User: The target is ribonuclease H from the Microgenomates group: MPNYWIYTDGGSRGNPGNAGIGVIVFRDPHKKEVVFEQSSYIGVETNNTAEYRAVLAGMEWVEQLPHSPEKQGVYFYEDSQLVVEQLNKRYKINQPHLLSFAQRVWEMCQRLIEKNITISFQYVPREMNKEADRLVNQSLDAHRE
The starting design is a 67-residue minibinder: MIDIQLSFDADGRLIDIRADGAPPELQREARRVAARYVARHKTIGLNEDERDNIGFEIVQRAMEALQ

Predicted starting complex, target first:
């Protein structure tokens, strides 16, 4: 079973405002092979809620993967260092609704261990997250009426 | 674990942000970002969710500035 490299982004036009998420999954670390994309409007939300909901959407895709006979790595990338630090439990999450999202992510990570799948969260600069950003903008542009 | 705390004055204006346990440069940058935020945005009359969102935004931008 291959490893996966997952880039997520979430954002809103206004804070709060019309919000979208982008998820893109690569089969390789060099962004050569896309195996999944999601571009979704998520309603009126804050930027930080959109960021977390994007991570959850990526995690939902991972949970549908079959049990792996060998250890399988799934590497998440976000252009928000604060989200990454919070998900890695280095920064406290003081907002109850964000803590609820993070707890769901952590519960999914625990279940995936039983499938021999490990999750990591790493920061990437914004210019390295253009594909996920495009999917966010696509969802927001499609929602304009 | 690093804890991010906002301070407001009696009128409800944001006057400080602290990231206890964070690198000193992040604390300094967060204060600079907070000062710019207050100059550009209303902080009086904000509800709890709006205040929490401001804290998140300030720290996120401070981290971006240090990269």
Where do they meet?

Advisor: The binder's first residues lie along a target loop carrying K89, R90, Y91, K92 and N94. Its second helix covers the target's L82 and reaches N15, T46, N48 and Q95. All structures and binding effects here are computed, not measured.

User: With that design as the reference, what about D to N at position 3 and V to L at position 59?

Advisor: The modelled interaction gets much weaker. D3 forms a salt bridge with the target's K92 and a hydrogen bond to N94, while V59 rests against target L82. The mutant has no reliable pose, so lost charge and added bulk are both possible causes.

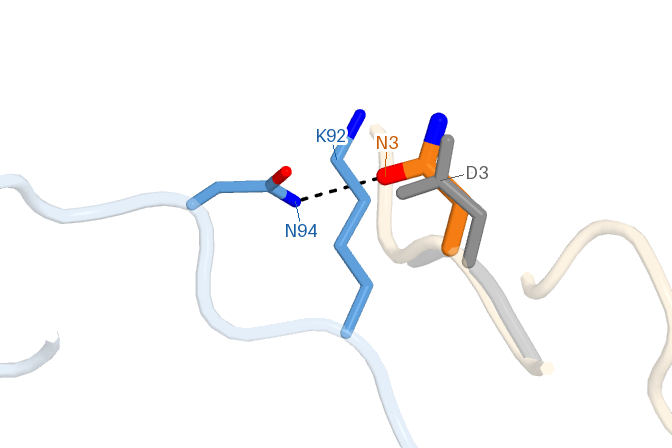
D to N at position 3 near target K92 and N94, with the old side chain gray, the new one orange and target residues blue. Dashes in these pictures mark polar contacts in a single prediction; a bond that most other predictions lack is treated as absent in the text.

User: And I to W at position 2?

Advisor: It ranks worse. I2 lies against the target's Y91, and its backbone hydrogen-bonds to the backbones of R90 and K92. Tryptophan might disturb that pairing, but its placement is uncertain.

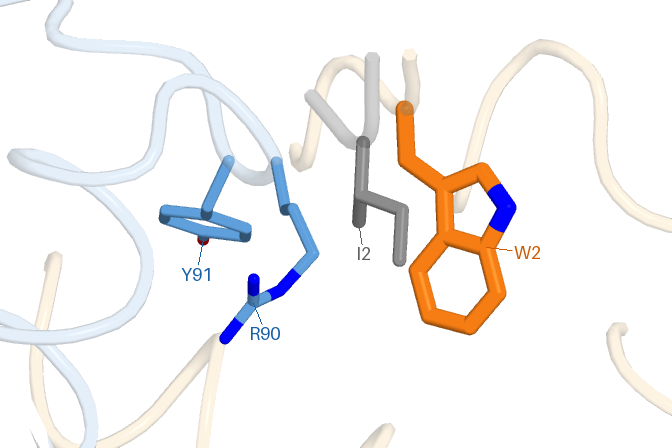
I to W at position 2, beside target R90 and Y91.

User: What about I to L at position 2 with I to F at position 4?

Advisor: Predicted affinity decreases. Both isoleucines contact the target's Y91, and I4 adds a backbone hydrogen bond to N94. The replacements stay hydrophobic, so shape may matter, though the pose is unclear and neither mutation is isolated.

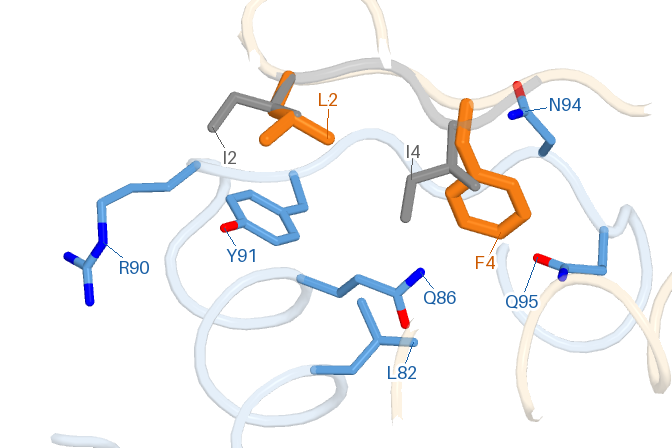
I to L at position 2 and I to F at position 4, with target L82, R90, Y91 and N94.

User: F to L at position 56?

Advisor: This mutant is expected to be a weaker binder. F56 sits against the target's N48, L82, V83 and L98, a largely hydrophobic patch. Leucine may cover it less fully than the ring, although no dependable pose confirms that.

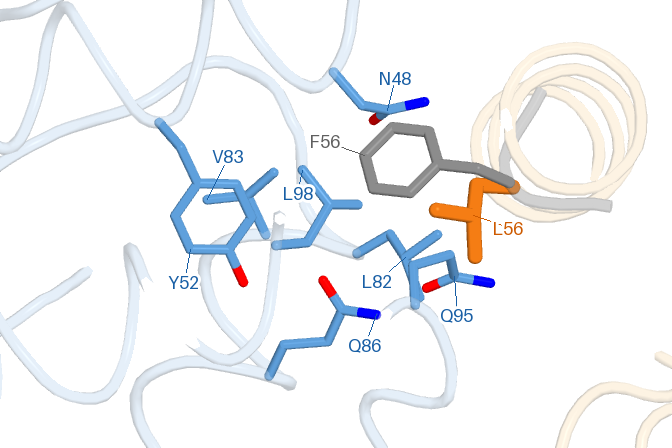
F to L at position 56, among target N48, L82, V83 and L98.

User: How does I to E at position 2 fare?

Advisor: It ranks far worse. A charge replaces the hydrophobic side chain next to the target's Y91. Nearby R90 and K92 might seem to invite an acid, but I2 bonds to their backbones, and glutamate yields no convincing arrangement.

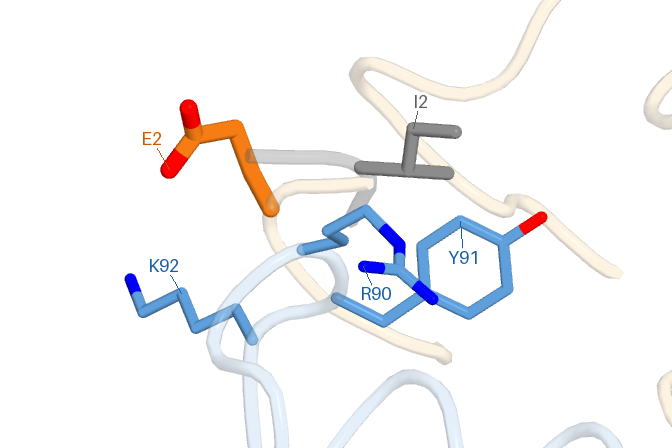
I to E at position 2, with target R90, Y91 and K92.

User: I to L at position 2 together with F to K at position 56?

Advisor: Predicted affinity decreases sharply. Lysine would bring a charge to the target's hydrophobic L82 and V83, which is plausibly costly. However, the pose is unresolved, and the mutation beside target Y91 could contribute too.

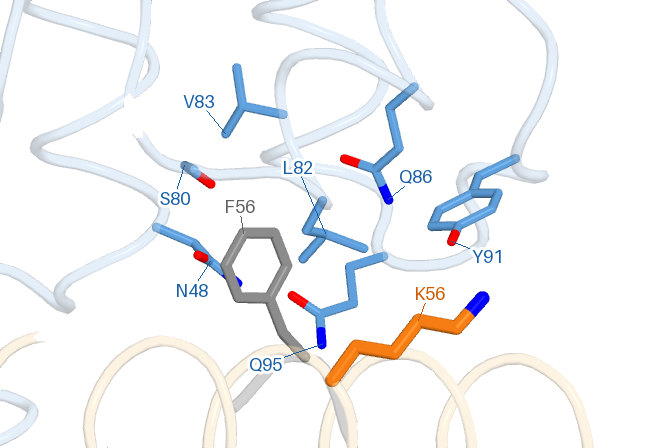
F to K at position 56, near target N48, L82 and V83.

User: And I to F at position 2?

Advisor: The modelled interaction is much weaker. An aromatic ring could in principle stack on the target's Y91, where isoleucine sits, but no trustworthy pose emerges. Size alone cannot explain it, since the larger tryptophan costs less.

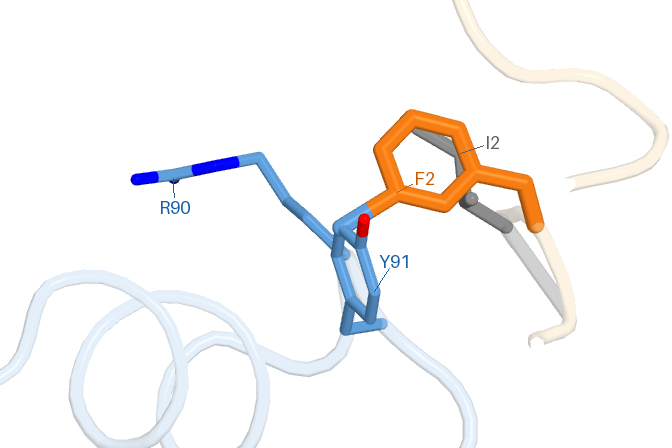
I to F at position 2, next to target R90 and Y91.

User: What does Q to R at position 5 do?

Advisor: The ranking hardly moves. Q5 only grazes the target's N94. Arginine makes fuller contact there but brings its positive charge near target K92, and the binder's M1 loses touch with target R90. These effects may cancel, and the reference stays.

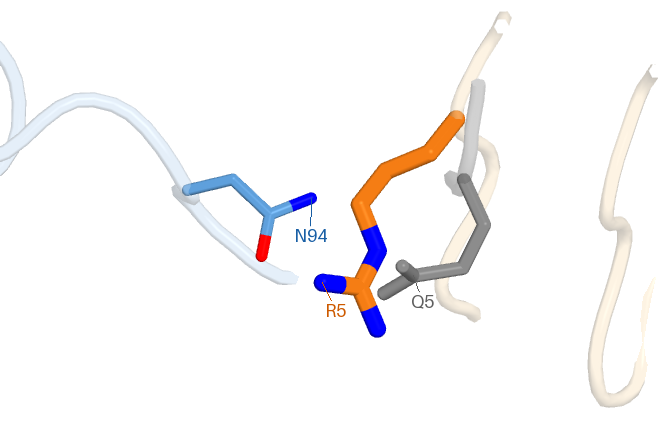
Q to R at position 5, beside target N94.

User: M to N at position 1 with I to D at position 2?

Advisor: A much weaker binder is expected. M1 lies across the target's K89, R90, Y91 and K92. Making both it and I2 polar probably removes useful hydrophobic contact, though the mutant cannot be placed with confidence.

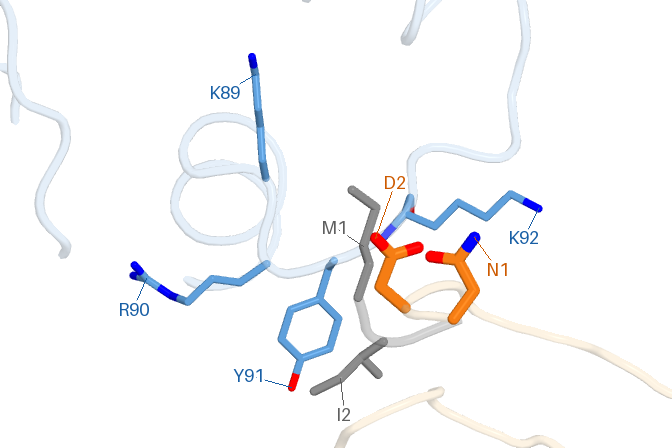
M to N at position 1 and I to D at position 2, overlaid on the earlier pose, with target K89 to K92.

User: I to S at position 2?

Advisor: Predicted affinity decreases greatly. Serine offers a small polar group where isoleucine meets the ring of target Y91, which may suit that spot poorly. Whether the backbone pairing survives is unclear.

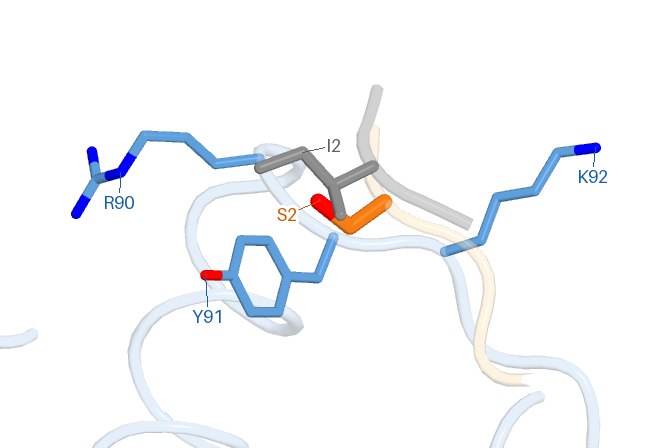
I to S at position 2, with target R90, Y91 and K92.

User: What about I to W at position 2 plus E to Q at position 57?

Advisor: The pair ranks worse, as tryptophan alone does. E57 hydrogen-bonds to the target's N15, which glutamine could also do in principle. Without a reliable pose, its own effect remains uncertain.

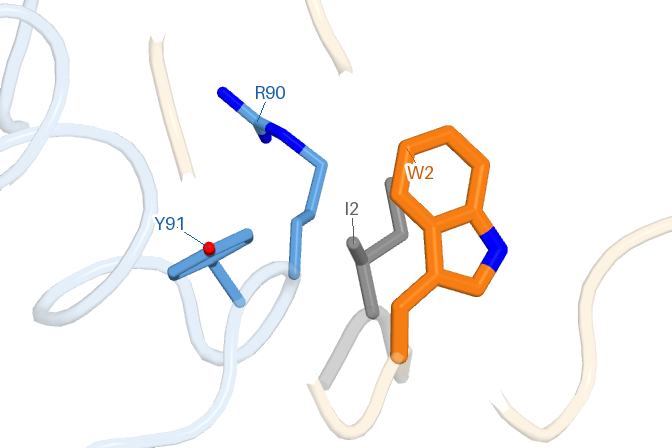
I to W at position 2, near target R90 and Y91.

User: H to N at position 41 and E to S at position 64?

Advisor: The modelled interaction gets much stronger, and this mutant becomes the reference. Position 41, in a binder loop, has no lasting target contact either way. E64 brushes the target's D79 and R126, whereas serine stays clear. Removing an acid near D79 might help, but neither mutation is isolated. Elsewhere, the binder's Q5 gains contact with target N94 while I4 loses its hydrogen bond there, which hardly explains so large a gain.

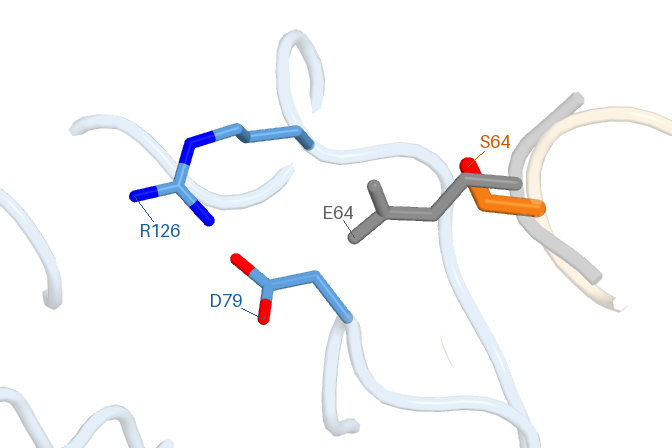
E to S at position 64, with target D79 and R126.

User: On that reference, what about I to A at position 2?

Advisor: Predicted affinity is essentially unchanged, so the reference stays. Alanine keeps the backbone bonds to the target's R90 and K92 and still touches Y91, although the binder's D3 loses its salt bridge to target K92. This suggests that backbone pairing matters more here than a large side chain, with the caveat that the other position 2 mutants use the earlier reference.

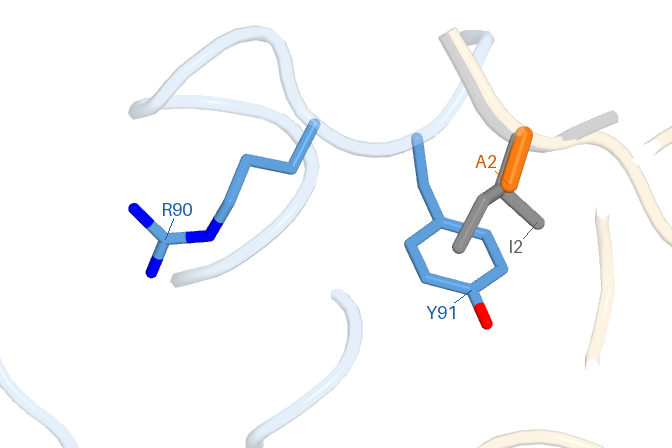
I to A at position 2, beside target R90 and Y91.

User: A to L at position 34?

Advisor: It ranks far better and becomes the reference. Neither residue, in the binder's first helix, holds a contact with the target, yet the pose shifts. The binder's N47 now hydrogen-bonds to the backbone of target N15, D49 bonds to N15 too, and I4 regains its bond to target N94. Binder Q5, L26 and N53 lose contact with target N94, Y91 and T46, respectively. Leucine may act indirectly, by altering how the binder's own helices pack.

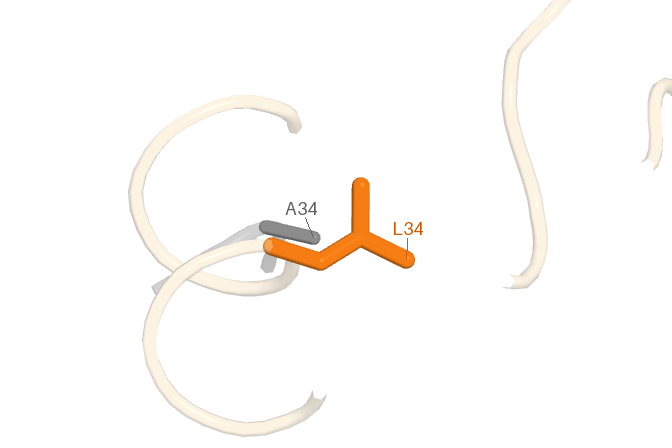
A to L at position 34, with the old binder overlaid on the new pose and no target residue close enough to draw.

User: And I to E at position 44?

Advisor: This is expected to be a much weaker binder. Neither side chain has a persistent target contact, but the pose moves. The binder's N47 and D49 lose their bonds to target N15, and D49 also releases target T46. Binder I4 and V59 gain contact with target L82, and F56 with target N48, apparently without compensating. I44 may support the loop that positions N47 and D49.

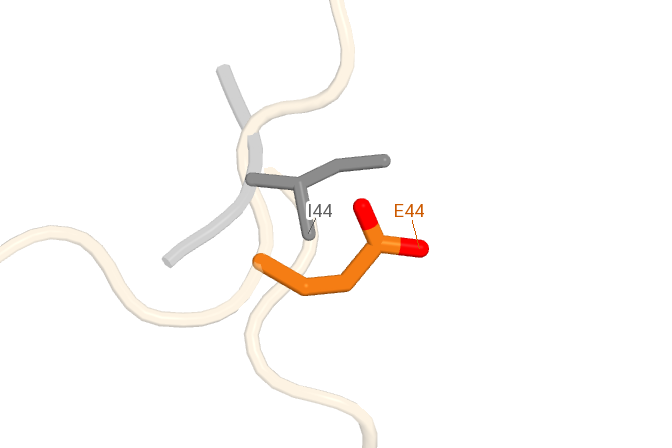
I to E at position 44, with the old binder overlaid on the new pose and no target residue within drawing range.

User: D to S at position 49 with F to N at position 56?

Advisor: Predicted affinity decreases steeply, and the binder sits differently. D49 hydrogen-bonds to the target's N15, T46 and N48, including the N48 backbone, while serine merely skims T46. F56, in this reference, lies against target Q81, L82, E85 and Y91. Asparagine keeps only L82 of those and bonds to target Q95. Either loss could be responsible.

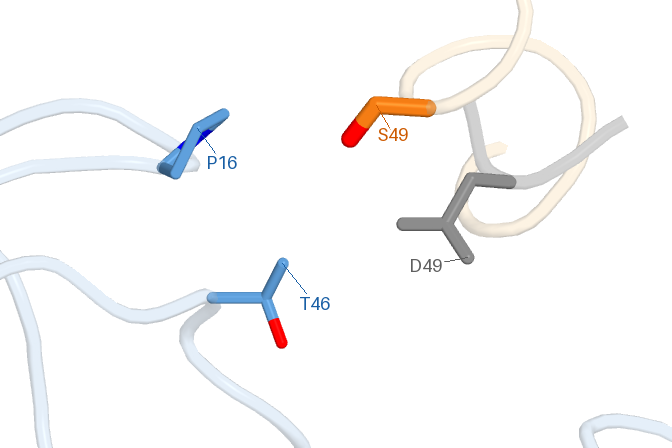
D to S at position 49 near target P16 and T46, with the old binder overlaid on the new pose.

User: D to N at position 49 with V to A at position 59?

Advisor: The modelled interaction gets far weaker. Despite its similar shape, asparagine keeps none of D49's contacts. V59 rests on the target's Y91, whereas alanine just grazes target L82. The pose shifts, and binder N47 and N53 lose their bonds to target N15 and N48, though E57 gains one to N15. Aspartate's charged carboxylate may be the better hydrogen-bond acceptor here, but the smaller residue at 59 could share the blame.

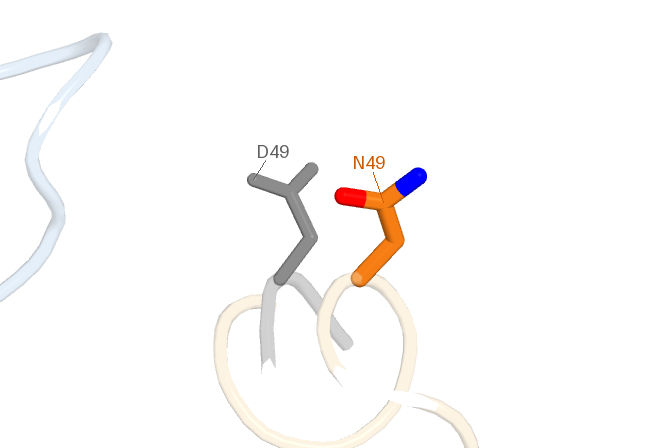
D to N at position 49, with the old binder overlaid on the new pose and no target residue near enough to show.

User: Which design ranks best overall, and what does this target want?

Advisor: The best carries A to L at position 34, H to N at position 41 and E to S at position 64. It ranks far above the start and has a confidently predicted interface: MIDIQLSFDADGRLIDIRADGAPPELQREARRVLARYVARNKTIGLNEDERDNIGFEIVQRAMSALQ

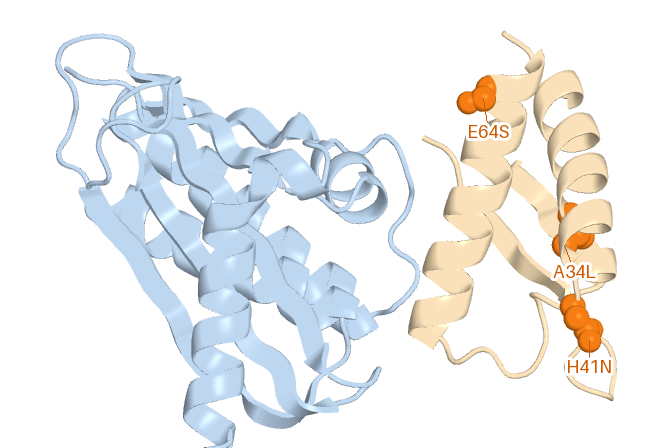
The whole final complex, with the target pale blue, the binder pale orange and the changed side chains as orange spheres.

The predictions favor a binder whose first residues follow the target's R90 to N94 stretch, with backbone pairing at position 2, hydrophobic M1 and I4 against target Y91, and acidic D3 beside target K92. Position 2 accepts isoleucine or, in the later reference, alanine, while the aromatic, acidic and serine replacements all rank worse.

On the second helix, they favor aromatic F56 against target L82 and Y91, with hydrophobic V59 and hydrogen-bonding Q60 also meeting Y91. Binder D49, flanked by N47 and N53, ties into the target's polar N15, T46 and N48 patch, and binder D52 bonds to target Q95. Replacing F56 or D49 is disfavored, although the evidence for D49 comes only from paired mutations.

Away from the interface, the predictions favor leucine at position 34 and the pairing of N41 with S64, and they argue against glutamate at position 44.